# Nanobody Contacts on a PPC Domain-Containing Protein

The target is a PPC domain-containing protein from Desulfurococcales, and the binder is a nanobody. Every structure and every binding outcome described here is computed; none has been measured in a laboratory.

Target sequence: MSAYAVKGVYPVRLERNSLVPDAIATAVLERGLRGGLVLAIGGLKHAELGVYDRGAGRYVVQTLDAAADETLEVAPMLGNYLVTSSGHVSVHLHVNLAWRRGSAAGHLVSGLVDPFLEVFLVEVGDVVREVFFHRDV

Starting nanobody, numbered sequentially along the chain: QVQLVETGGGLVQAGGSLRLSCATSGFSISQFTVGWYRQAPGKERELVASILYTGYIYYADSVKGRFTISRDNAKNTISLEMNSLKPDDTAVYYCNIFYPDGGLLFNWGQGTQVTVSS

Predicted structure:
């Protein structure tokens, strides 16, 4: 068994109308990060949650929209990032969302932030790509 | 190698129109989130318009009603039709595409300059 050190923890505030996961991938790229954990809480006004359908070879997606006076509470967003051998950032996120009348959880295909998302990126390094080699495309 | 190439920028008078195009190669753009972004000098890059994975369309408040994002899956292109242009729309415009299963971000390209004179 191998253990790997945390190389740094990077707090990132995503503003209203940030598109996720894209904004997280951009934050990773801008900071020169290579692979690690994503931890976040906050809100989304729109979320598209997927369950992968192996028979169809694609995600079956549920769409959620916050009411005008509400947010989809992110509690939590968990995931990881890596940089592929071709140099592209890959971000994989799952979320648990709650609002006054319900909750939903799943793979976050896309979402729009409102009012903000408080993100920690926990940098480990290229070992993440090495271990999660199925994502090195 | 997968690439994104933005075209269609230029100099235009206020009230004019431009159509930006983003050509992609190496994969089909159907079933992806696509978006147009812009960056003015001294400002952060901002999301202008996006077609999310389900077909949901987002526009920034500053461009709503004036800009139209579209996708042509047969031609593998993403377009931004910009009408009633204002000097505040002056920026370098970029497109990008985001994979749903792993969140892959393509590296930003050179973009295309849009300059709106008063």
């Amino acid at each position: 068994m191998s253990a790997y050190a945390v190389k740094g923890v990077y707090p990132v505030r995503l503003e209203r109308n940030s598109l996720v996961p894209d904004a997280i991938a951009t934050a990773v790229l801008e900071r020169g990060l290579r692979g690690g954990l994503v931890l976040a809480i906050g809100g989304l006004k729109h979320a598209e949650l997927g369950v992968y359908d192996r028979g169809a070879g694609r995600y079956v997606v549920q769409t959620l929209d916050a009411a005008a006076d509400e947010t989809l509470e992110v509690a939590p967003m968990l995931g990881n990032y890596l940089v592929t051998s071709s140099g592209h950032v890959s971000v994989h996120l799952h979320v648990n969302l709650a609002w006054r009348r319900g909750s939903a959880a799943g793979h976050l295909v896309s979402g729009l932030v409102d009012p903000f998302l408080e993100v920690f990126l926990v940098e480990v390094g290229d070992v993440v790509r090495e271990v999660f080699f199925h994502r090195d495309v | 190698q997968v690439q994104l190439v933005e075209t269609g920028g230029g100099l235009v008078q206020a009230g004019g129109s431009l159509r930006l195009s983003c050509a992609t190669s190496g994969f089909s753009i159907s079933q992806f989130t696509v978006g147009w972004y812009r960056q003015a000098p001294g400002k952060e890059r901002e999301l202008v318009a996006s077609i999310l994975y389900t077909g949901y369309i987002y526009y920034a408040d500053s461009v709503k009603g004036r800009f139209t994002i579209s996708r042509d899956n047969a031609k593998n292109t993403i377009s931004l039709e910009m009408n009633s242009l204002k000097p505040d729309d002056t920026a370098v415009y970029y497109c990008n595409i985001f994979y749903p299963d792993g969140g892959l971000l393509f590296n930003w390209g050179q973009g295309t300059q849009v300059t709106v004179s008063s």

## CDR2 and CDR3 against the target's strands

The first variant changes two CDR2 residues of the starting design. With S50G and Y53G applied, binding to the target is presumably much reduced, and the starting design remains the running best. In that design, binder S50 only grazes target L19, while binder Y53 does much more: its ring lies against target Y59, V61 and V109, and its backbone hydrogen-bonds to target E48. The variant yields no reliable placement on the target, so its new contacts cannot be read. A likely reason is the loss of the tyrosine's large aromatic side chain, which glycine cannot replace, though the pair is not separated here.

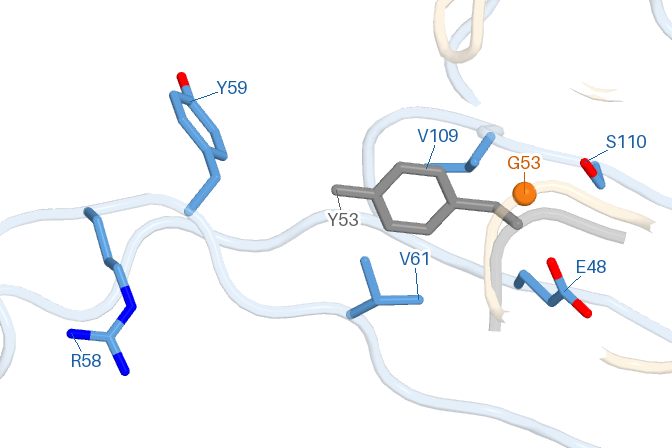
Close-up of Y53G, with the old side chain in gray, the new one in orange and target residues E48, R58, Y59, V61, V109 and S110 in blue. Only one of the repeated predictions is pictured each time, with dashes for its possible hydrogen bonds; some don't hold up in repeat predictions, and the text doesn't count them.

The next variant pairs T54S in CDR2 with L104V in CDR3. The outcome of T54S and L104V for engagement of the target is a predicted improvement, and both mutations are carried forward. Binder T54 hydrogen-bonds to target E48 through both backbone and side chain, and packs against E48 and V61. S54 keeps both hydrogen bonds and the E48 packing but gives up V61. V104 still packs on target H88, as the leucine did, and nearby binder D101 gains a hydrogen bond to target Y59. Serine plausibly suits position 54 because it is smaller yet keeps the hydroxyl that E48 can engage. How much each mutation contributes is unknown.

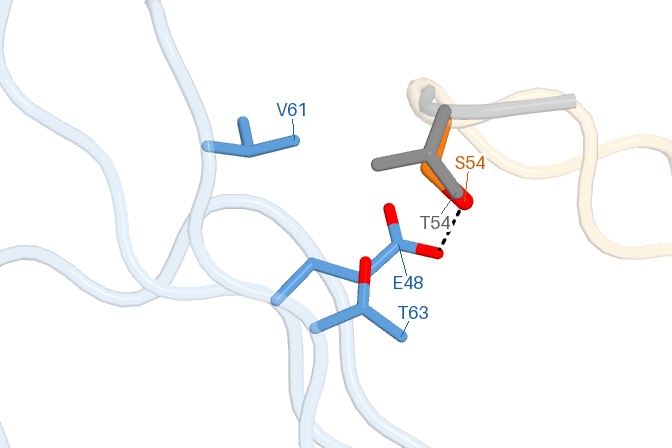
Close-up of T54S with target residues E48, V61 and T63.

## CDR3 beside the P21–L29 helix

Two phenylalanines in CDR3 change next, in F98A and F106L. Together, F98A and F106L appear to improve predicted binding to the target, and the pair joins the running best. Binder F98 packs on target P21 and D22; A98 keeps only P21. Binder F106 packs on target H88, whereas L106 reaches the helix and rests on A25, T26 and L29. V104 also gains packing on P21. There are costs: binder Y37 loses its hydrogen bond to D22, and D101 loses its bond to Y59. The likeliest benefit is the flexible, nonpolar leucine meeting the nonpolar parts of the helix, but the smaller alanine may help too.

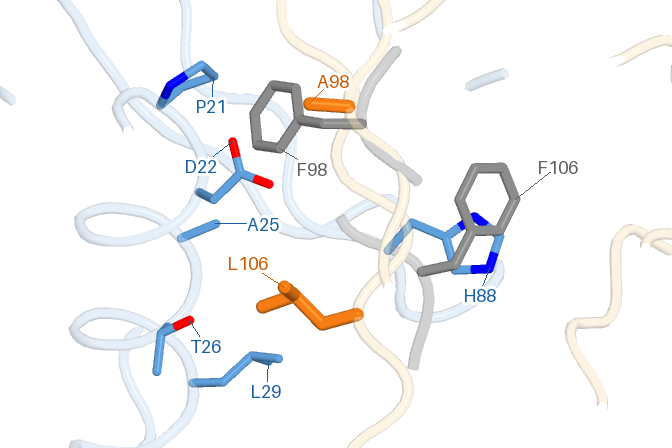
Close-up of F106L and F98A with target residues P21, D22, A25, T26, L29 and H88.

The following variant joins S50V in CDR2 to D101I in CDR3. With S50V and D101I applied, binding to the target is presumably reduced, and neither mutation is kept. V50 turns the serine's light touch on target L19 into real packing, and I101 still packs on target Y59 as D101 did. Elsewhere, however, binder T33 loses its packing on L19, and the backbone of Y53 loses its hydrogen bond to E48. One inference is that the bulkier valine takes space beside L19 at its neighbors' expense. The variant does not show whether S50V or D101I matters more.

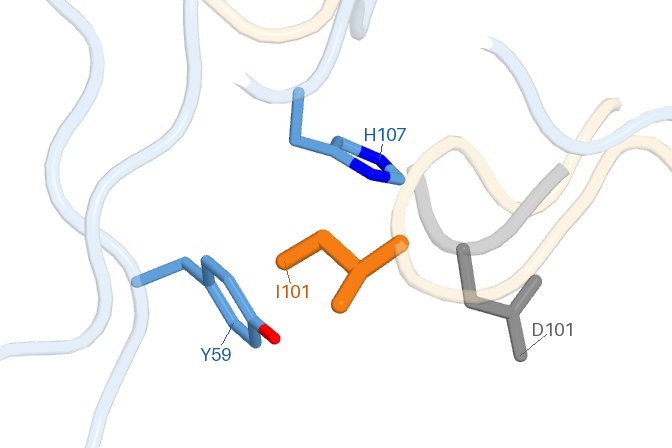
Close-up of D101I with target residues Y59 and H107.

## CDR2 around target L19 and L112

Here S50G returns, this time with L52F, also in CDR2. The outcome of S50G and L52F for engagement of the target is predicted to be no change, so the running best stands. Binder L52 packs on target L19, E48 and S110. F52 keeps all three and adds H46, G111 and L112, while binder Y58 gains a hydrogen bond to target N17. Against that, Y53 loses its backbone hydrogen bond to E48, S54 its packing on E48, and Y56 its packing on L112. G50 makes no lasting contact. The larger aromatic ring plausibly brings gains that these losses offset.

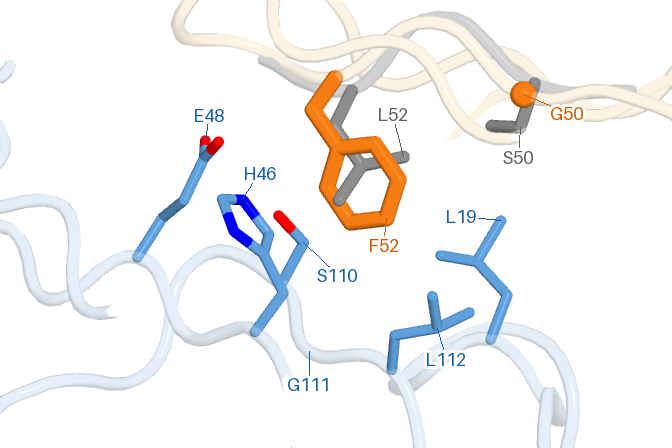
Close-up of L52F and S50G with target residues L19, H46, E48, S110, G111 and L112.

L52F then appears without S50G, alongside G103T in CDR3. L52F and G103T appear to improve predicted binding to the target, and both enter the running best. F52 makes the same broad set of contacts, with the same three losses at Y53, S54 and Y56. This time binder T33 also gains packing and a hydrogen bond at target S110, and Y37 recovers its hydrogen bond to D22. T103 touches H88, V89 and S90 only lightly, much as G103 touched the last two. The wide aromatic surface at position 52 is the clearest candidate for the gain, but G103T may contribute.

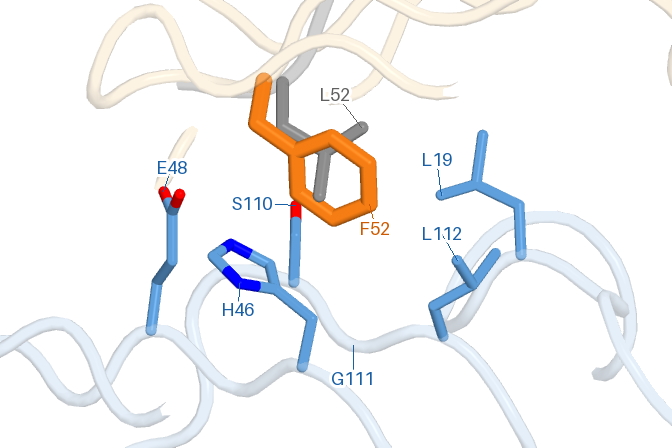
Close-up of L52F with target residues L19, H46, E48, S110, G111 and L112.

## CDR3 and CDR2 near target Y59

Two CDR3 positions change to leucine next, in P100L and V104L. With P100L and V104L applied, binding to the target is presumably much reduced, and the running best is unchanged. L100 keeps everything P100 had: packing on target Y59 and V109, and a backbone hydrogen bond to H107. L104 still packs on P21, D22 and A25 but loses the backbone-to-backbone hydrogen bond that V104 makes with V89. Farther away, binder R45 loses its salt bridge with target E30, and Y53 loses its packing and hydrogen bond at Y59. Leucine's extra size at position 104 may disturb this fit, although P100L could share the blame.

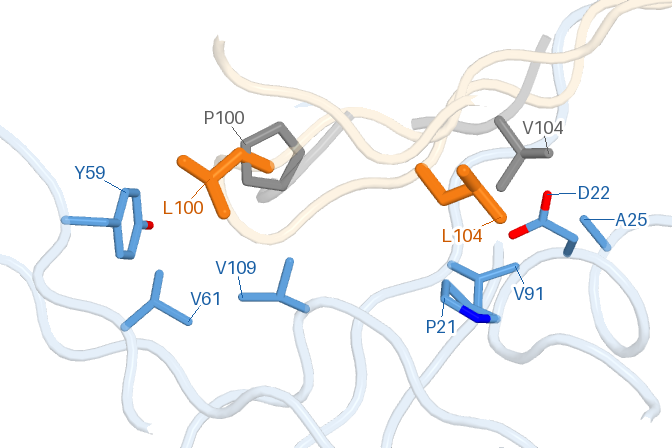
Close-up of V104L and P100L with target residues P21, D22, A25, Y59, V61, V91 and V109.

The next variant combines S54R in CDR2 with T103S in CDR3. The outcome of S54R and T103S for engagement of the target is a large predicted loss, and neither is adopted. R54 keeps the backbone hydrogen bond to target E48 and packs on E48 and V61, but the side-chain hydrogen bond made by S54 is gone. S103 touches V89 and S90 as lightly as T103 did. Binder Y53 again loses its contacts with Y59. Opposite charges might suggest that arginine would suit E48, yet no salt bridge appears; the long side chain may simply fit worse than serine's short hydroxyl.

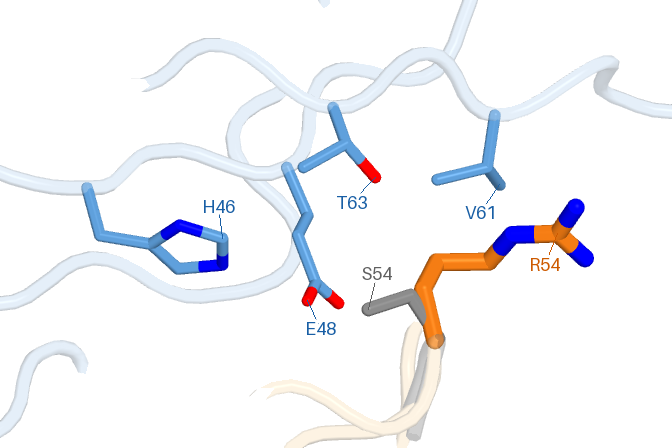
Close-up of S54R with target residues H46, E48, V61 and T63.

Position 54 changes again in S54L, now with L105I in CDR3. S54L and L105I appear to impair predicted binding to the target severely, and the running best holds. The nanobody shifts on the target. L54 has no steady contact where S54 had two hydrogen bonds to E48, and I105 loses the packing that L105 had on target H88. Y53 loses its contacts with Y59, and Y58 its hydrogen bond to N17. Leucine cannot hydrogen-bond through its side chain, a plausible handicap beside E48, but the shift prevents a clean division of blame.

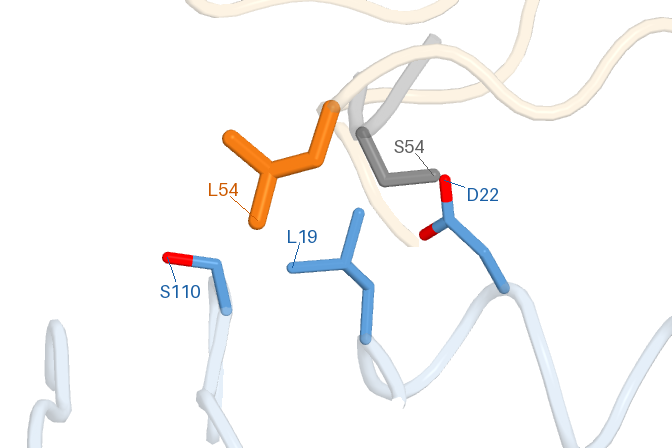
Close-up of S54L, with the old binder laid onto the new pose, and target residues L19, D22 and S110.

## CDR2 at target N17 and Y59

S50D and Y58K place two charged residues in CDR2. With S50D and Y58K applied, binding to the target is presumably much reduced, and both are set aside. In the running best, binder S50 barely meets target L19, whereas Y58 packs on N17 and L112 and hydrogen-bonds to N17. The variant has no dependable pose, so no replacement contacts can be described. Lysine lacks the tyrosine ring that covers L112, which may contribute, as may a charged aspartate near nonpolar L19.

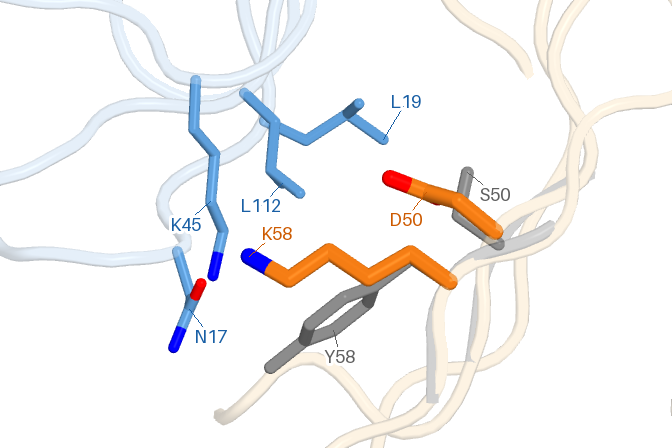
Close-up of Y58K and S50D, with the variant laid onto the earlier design's pose, and target residues N17, L19, K45 and L112.

S28T in CDR1 and Y53F in CDR2 come next. The outcome of S28T and Y53F for engagement of the target is predicted to be no change, and the running best is retained. Binder residue 28 has no steady contact before or after. F53 still packs on target V61 and V109 but loses the packing on Y59 and the side-chain hydrogen bond to Y59's backbone. The retained aromatic ring probably matters more than the hydroxyl. This also suggests that losing Y53's contacts with Y59 is not, by itself, enough to explain the large losses seen in other variants.

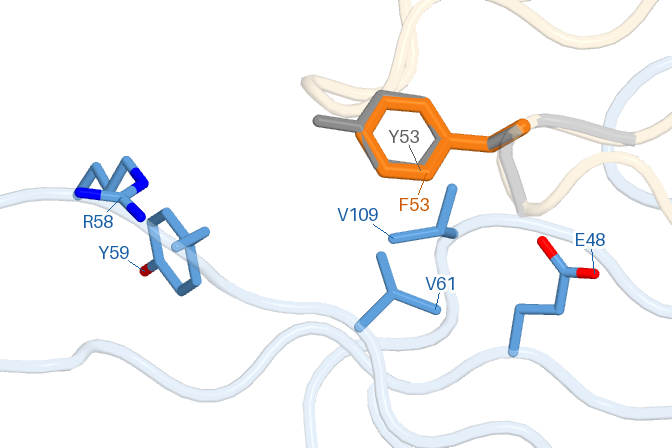
Close-up of Y53F with target residues E48, R58, Y59, V61 and V109.

## CDR3 and CDR2 across the wider interface

A98D and G102K bring charge into CDR3. A98D and G102K appear to impair predicted binding to the target severely, and neither is carried forward. D98 still packs on target P21, as A98 did, but sits close to D22, which has the same charge. K102 keeps G102's backbone-to-backbone hydrogen bond with V91, adds a backbone hydrogen bond to S90, and packs on H92 and H107. Meanwhile, binder R45 loses its salt bridge with E30, and L47 its packing on L19. Repulsion between D98 and D22 is a reasonable suspect, though G102K is not cleared.

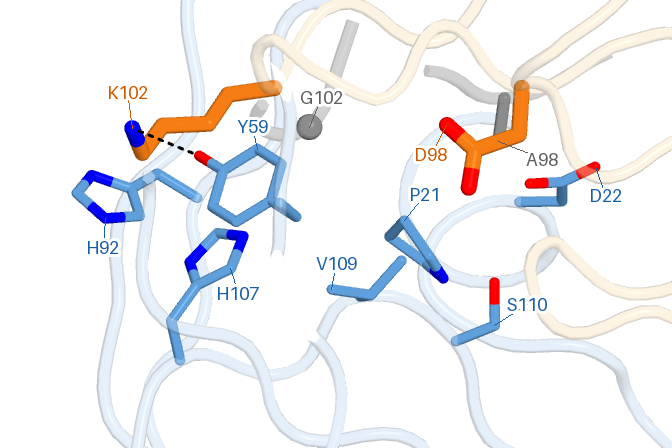
Close-up of G102K and A98D with target residues P21, D22, Y59, H92, H107, V109 and S110.

F52L undoes an earlier CDR2 change, while V104I alters CDR3. With F52L and V104I applied, binding to the target is presumably reduced, so F52 and V104 stay. L52 loses H46, G111 and L112, keeping L19, E48 and S110. I104 keeps its backbone pairing with V89 and its packing on P21 and A25, exchanging D22 for V91. The backbone of Y53, along with S54 and Y56, regains the contacts that F52 had displaced, but T33 loses S110 and Y37 loses D22. The smaller, nonaromatic leucine probably covers too little surface, with V104I a possible second cause.

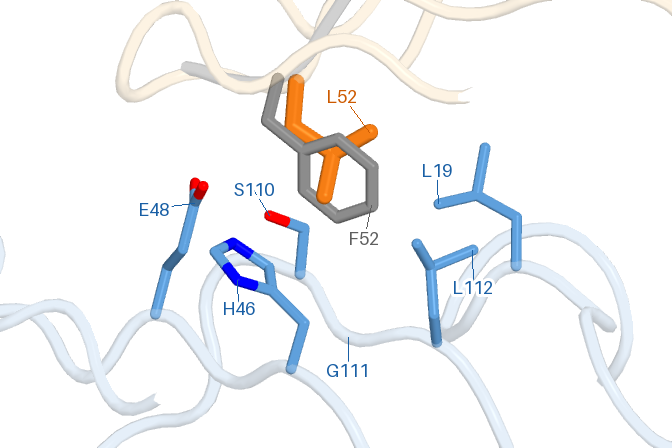
Close-up of F52L with target residues L19, H46, E48, S110, G111 and L112.

The next variant pairs Y58S in CDR2 with G102R in CDR3. The outcome of Y58S and G102R for engagement of the target is a large predicted loss, and the running best stays in place. S58 only brushes target L112, losing Y58's packing on N17 and its hydrogen bond there; F52 also loses L112. R102 keeps the backbone pairing with V91 and packs on V91, H92 and R135, but lies near the like charge of R135. The missing tyrosine ring and the clash of charges are both plausible causes, and the variant cannot rank them.

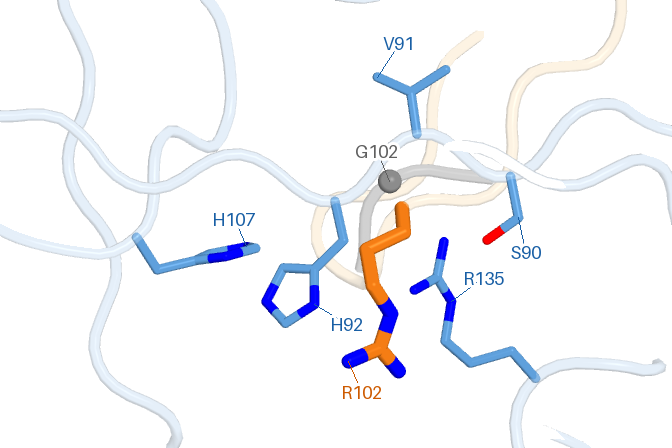
Close-up of G102R with target residues S90, V91, H92, H107 and R135.

F52Y adds a hydroxyl to the CDR2 phenylalanine, and L105I reappears in CDR3. F52Y and L105I appear to impair predicted binding to the target severely, and neither is kept. F52 spans target L19, H46, E48, S110, G111 and L112, while L105 packs on H88. The variant gives no trustworthy pose, so the fate of those contacts is unknown. The added polar group may sit poorly near L19 and L112, but L105I also accompanied the earlier shifted pose and may be responsible.

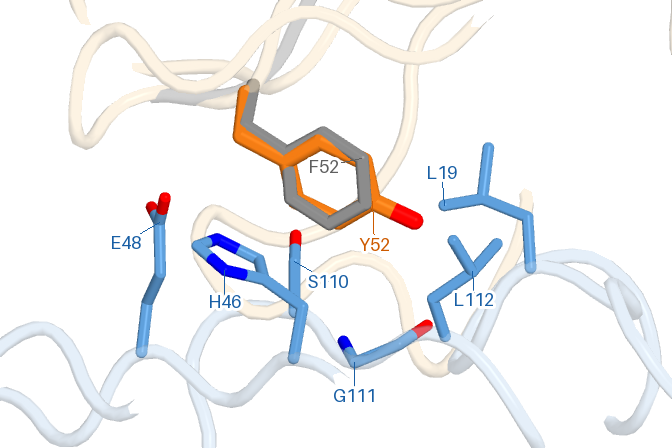
Close-up of F52Y, with the variant laid onto the earlier design's pose, and target residues L19, H46, E48, S110, G111 and L112.

P100F and L106F put two aromatic rings into CDR3. With P100F and L106F applied, binding to the target is presumably reduced, and the running best is again unchanged. F100 keeps the packing on target Y59 and V109 and the backbone hydrogen bond to H107, and adds packing on V61 and H107. F106 matches L106's contacts with A25, T26 and L29. Y37 loses its hydrogen bond to D22, and Y53 its packing on Y59. These modest losses do not clearly explain the result.

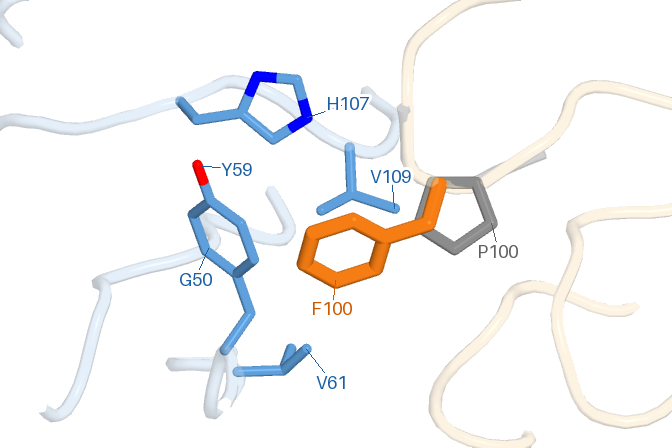
Close-up of P100F with target residues G50, Y59, V61, H107 and V109.

The overall best design carries L52F, T54S, F98A, G103T, L104V and F106L, and its predicted binding is far better than that of the starting nanobody.

Final nanobody: QVQLVETGGGLVQAGGSLRLSCATSGFSISQFTVGWYRQAPGKERELVASIFYSGYIYYADSVKGRFTISRDNAKNTISLEMNSLKPDDTAVYYCNIAYPDGTVLLNWGQGTQVTVSS

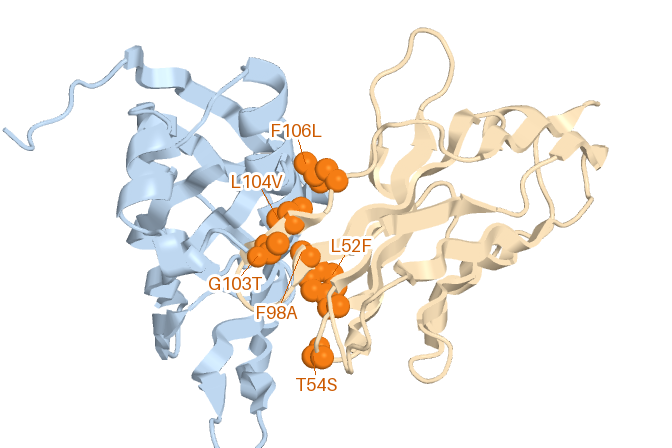
The whole final complex, with the target in pale blue, the binder in pale orange and the side chains that differ from the start as orange spheres.

## What this target favors in a binder

The predictions favor a CDR2 that is aromatic at three positions. Phenylalanine at 52 covers the patch from L19 to L112 better than leucine appears to, and tyrosine there gains no support. Position 53 wants an aromatic ring over V61 and V109, with or without the hydroxyl. Tyrosine at 58 serves N17 and L112; lysine and serine both accompany large losses. Between these, position 54 favors a small hydroxyl side chain facing E48, with serine the best supported and arginine and leucine poor prospects.

In CDR3, the predictions favor compact, nonpolar residues facing the helix: alanine at 98, valine at 104 and leucine at 106. Proline at 100, glycine at 102 and leucine at 105 are best left alone, since every variant that changes them fares worse. Serine at 50 is also a sensible default, although glycine is tolerated once. Above all, the predictions advise against negative charge near D22 and positive charge near R135, and against trusting added contacts alone. Most of these mutations came in pairs, so the lessons for single positions remain provisional.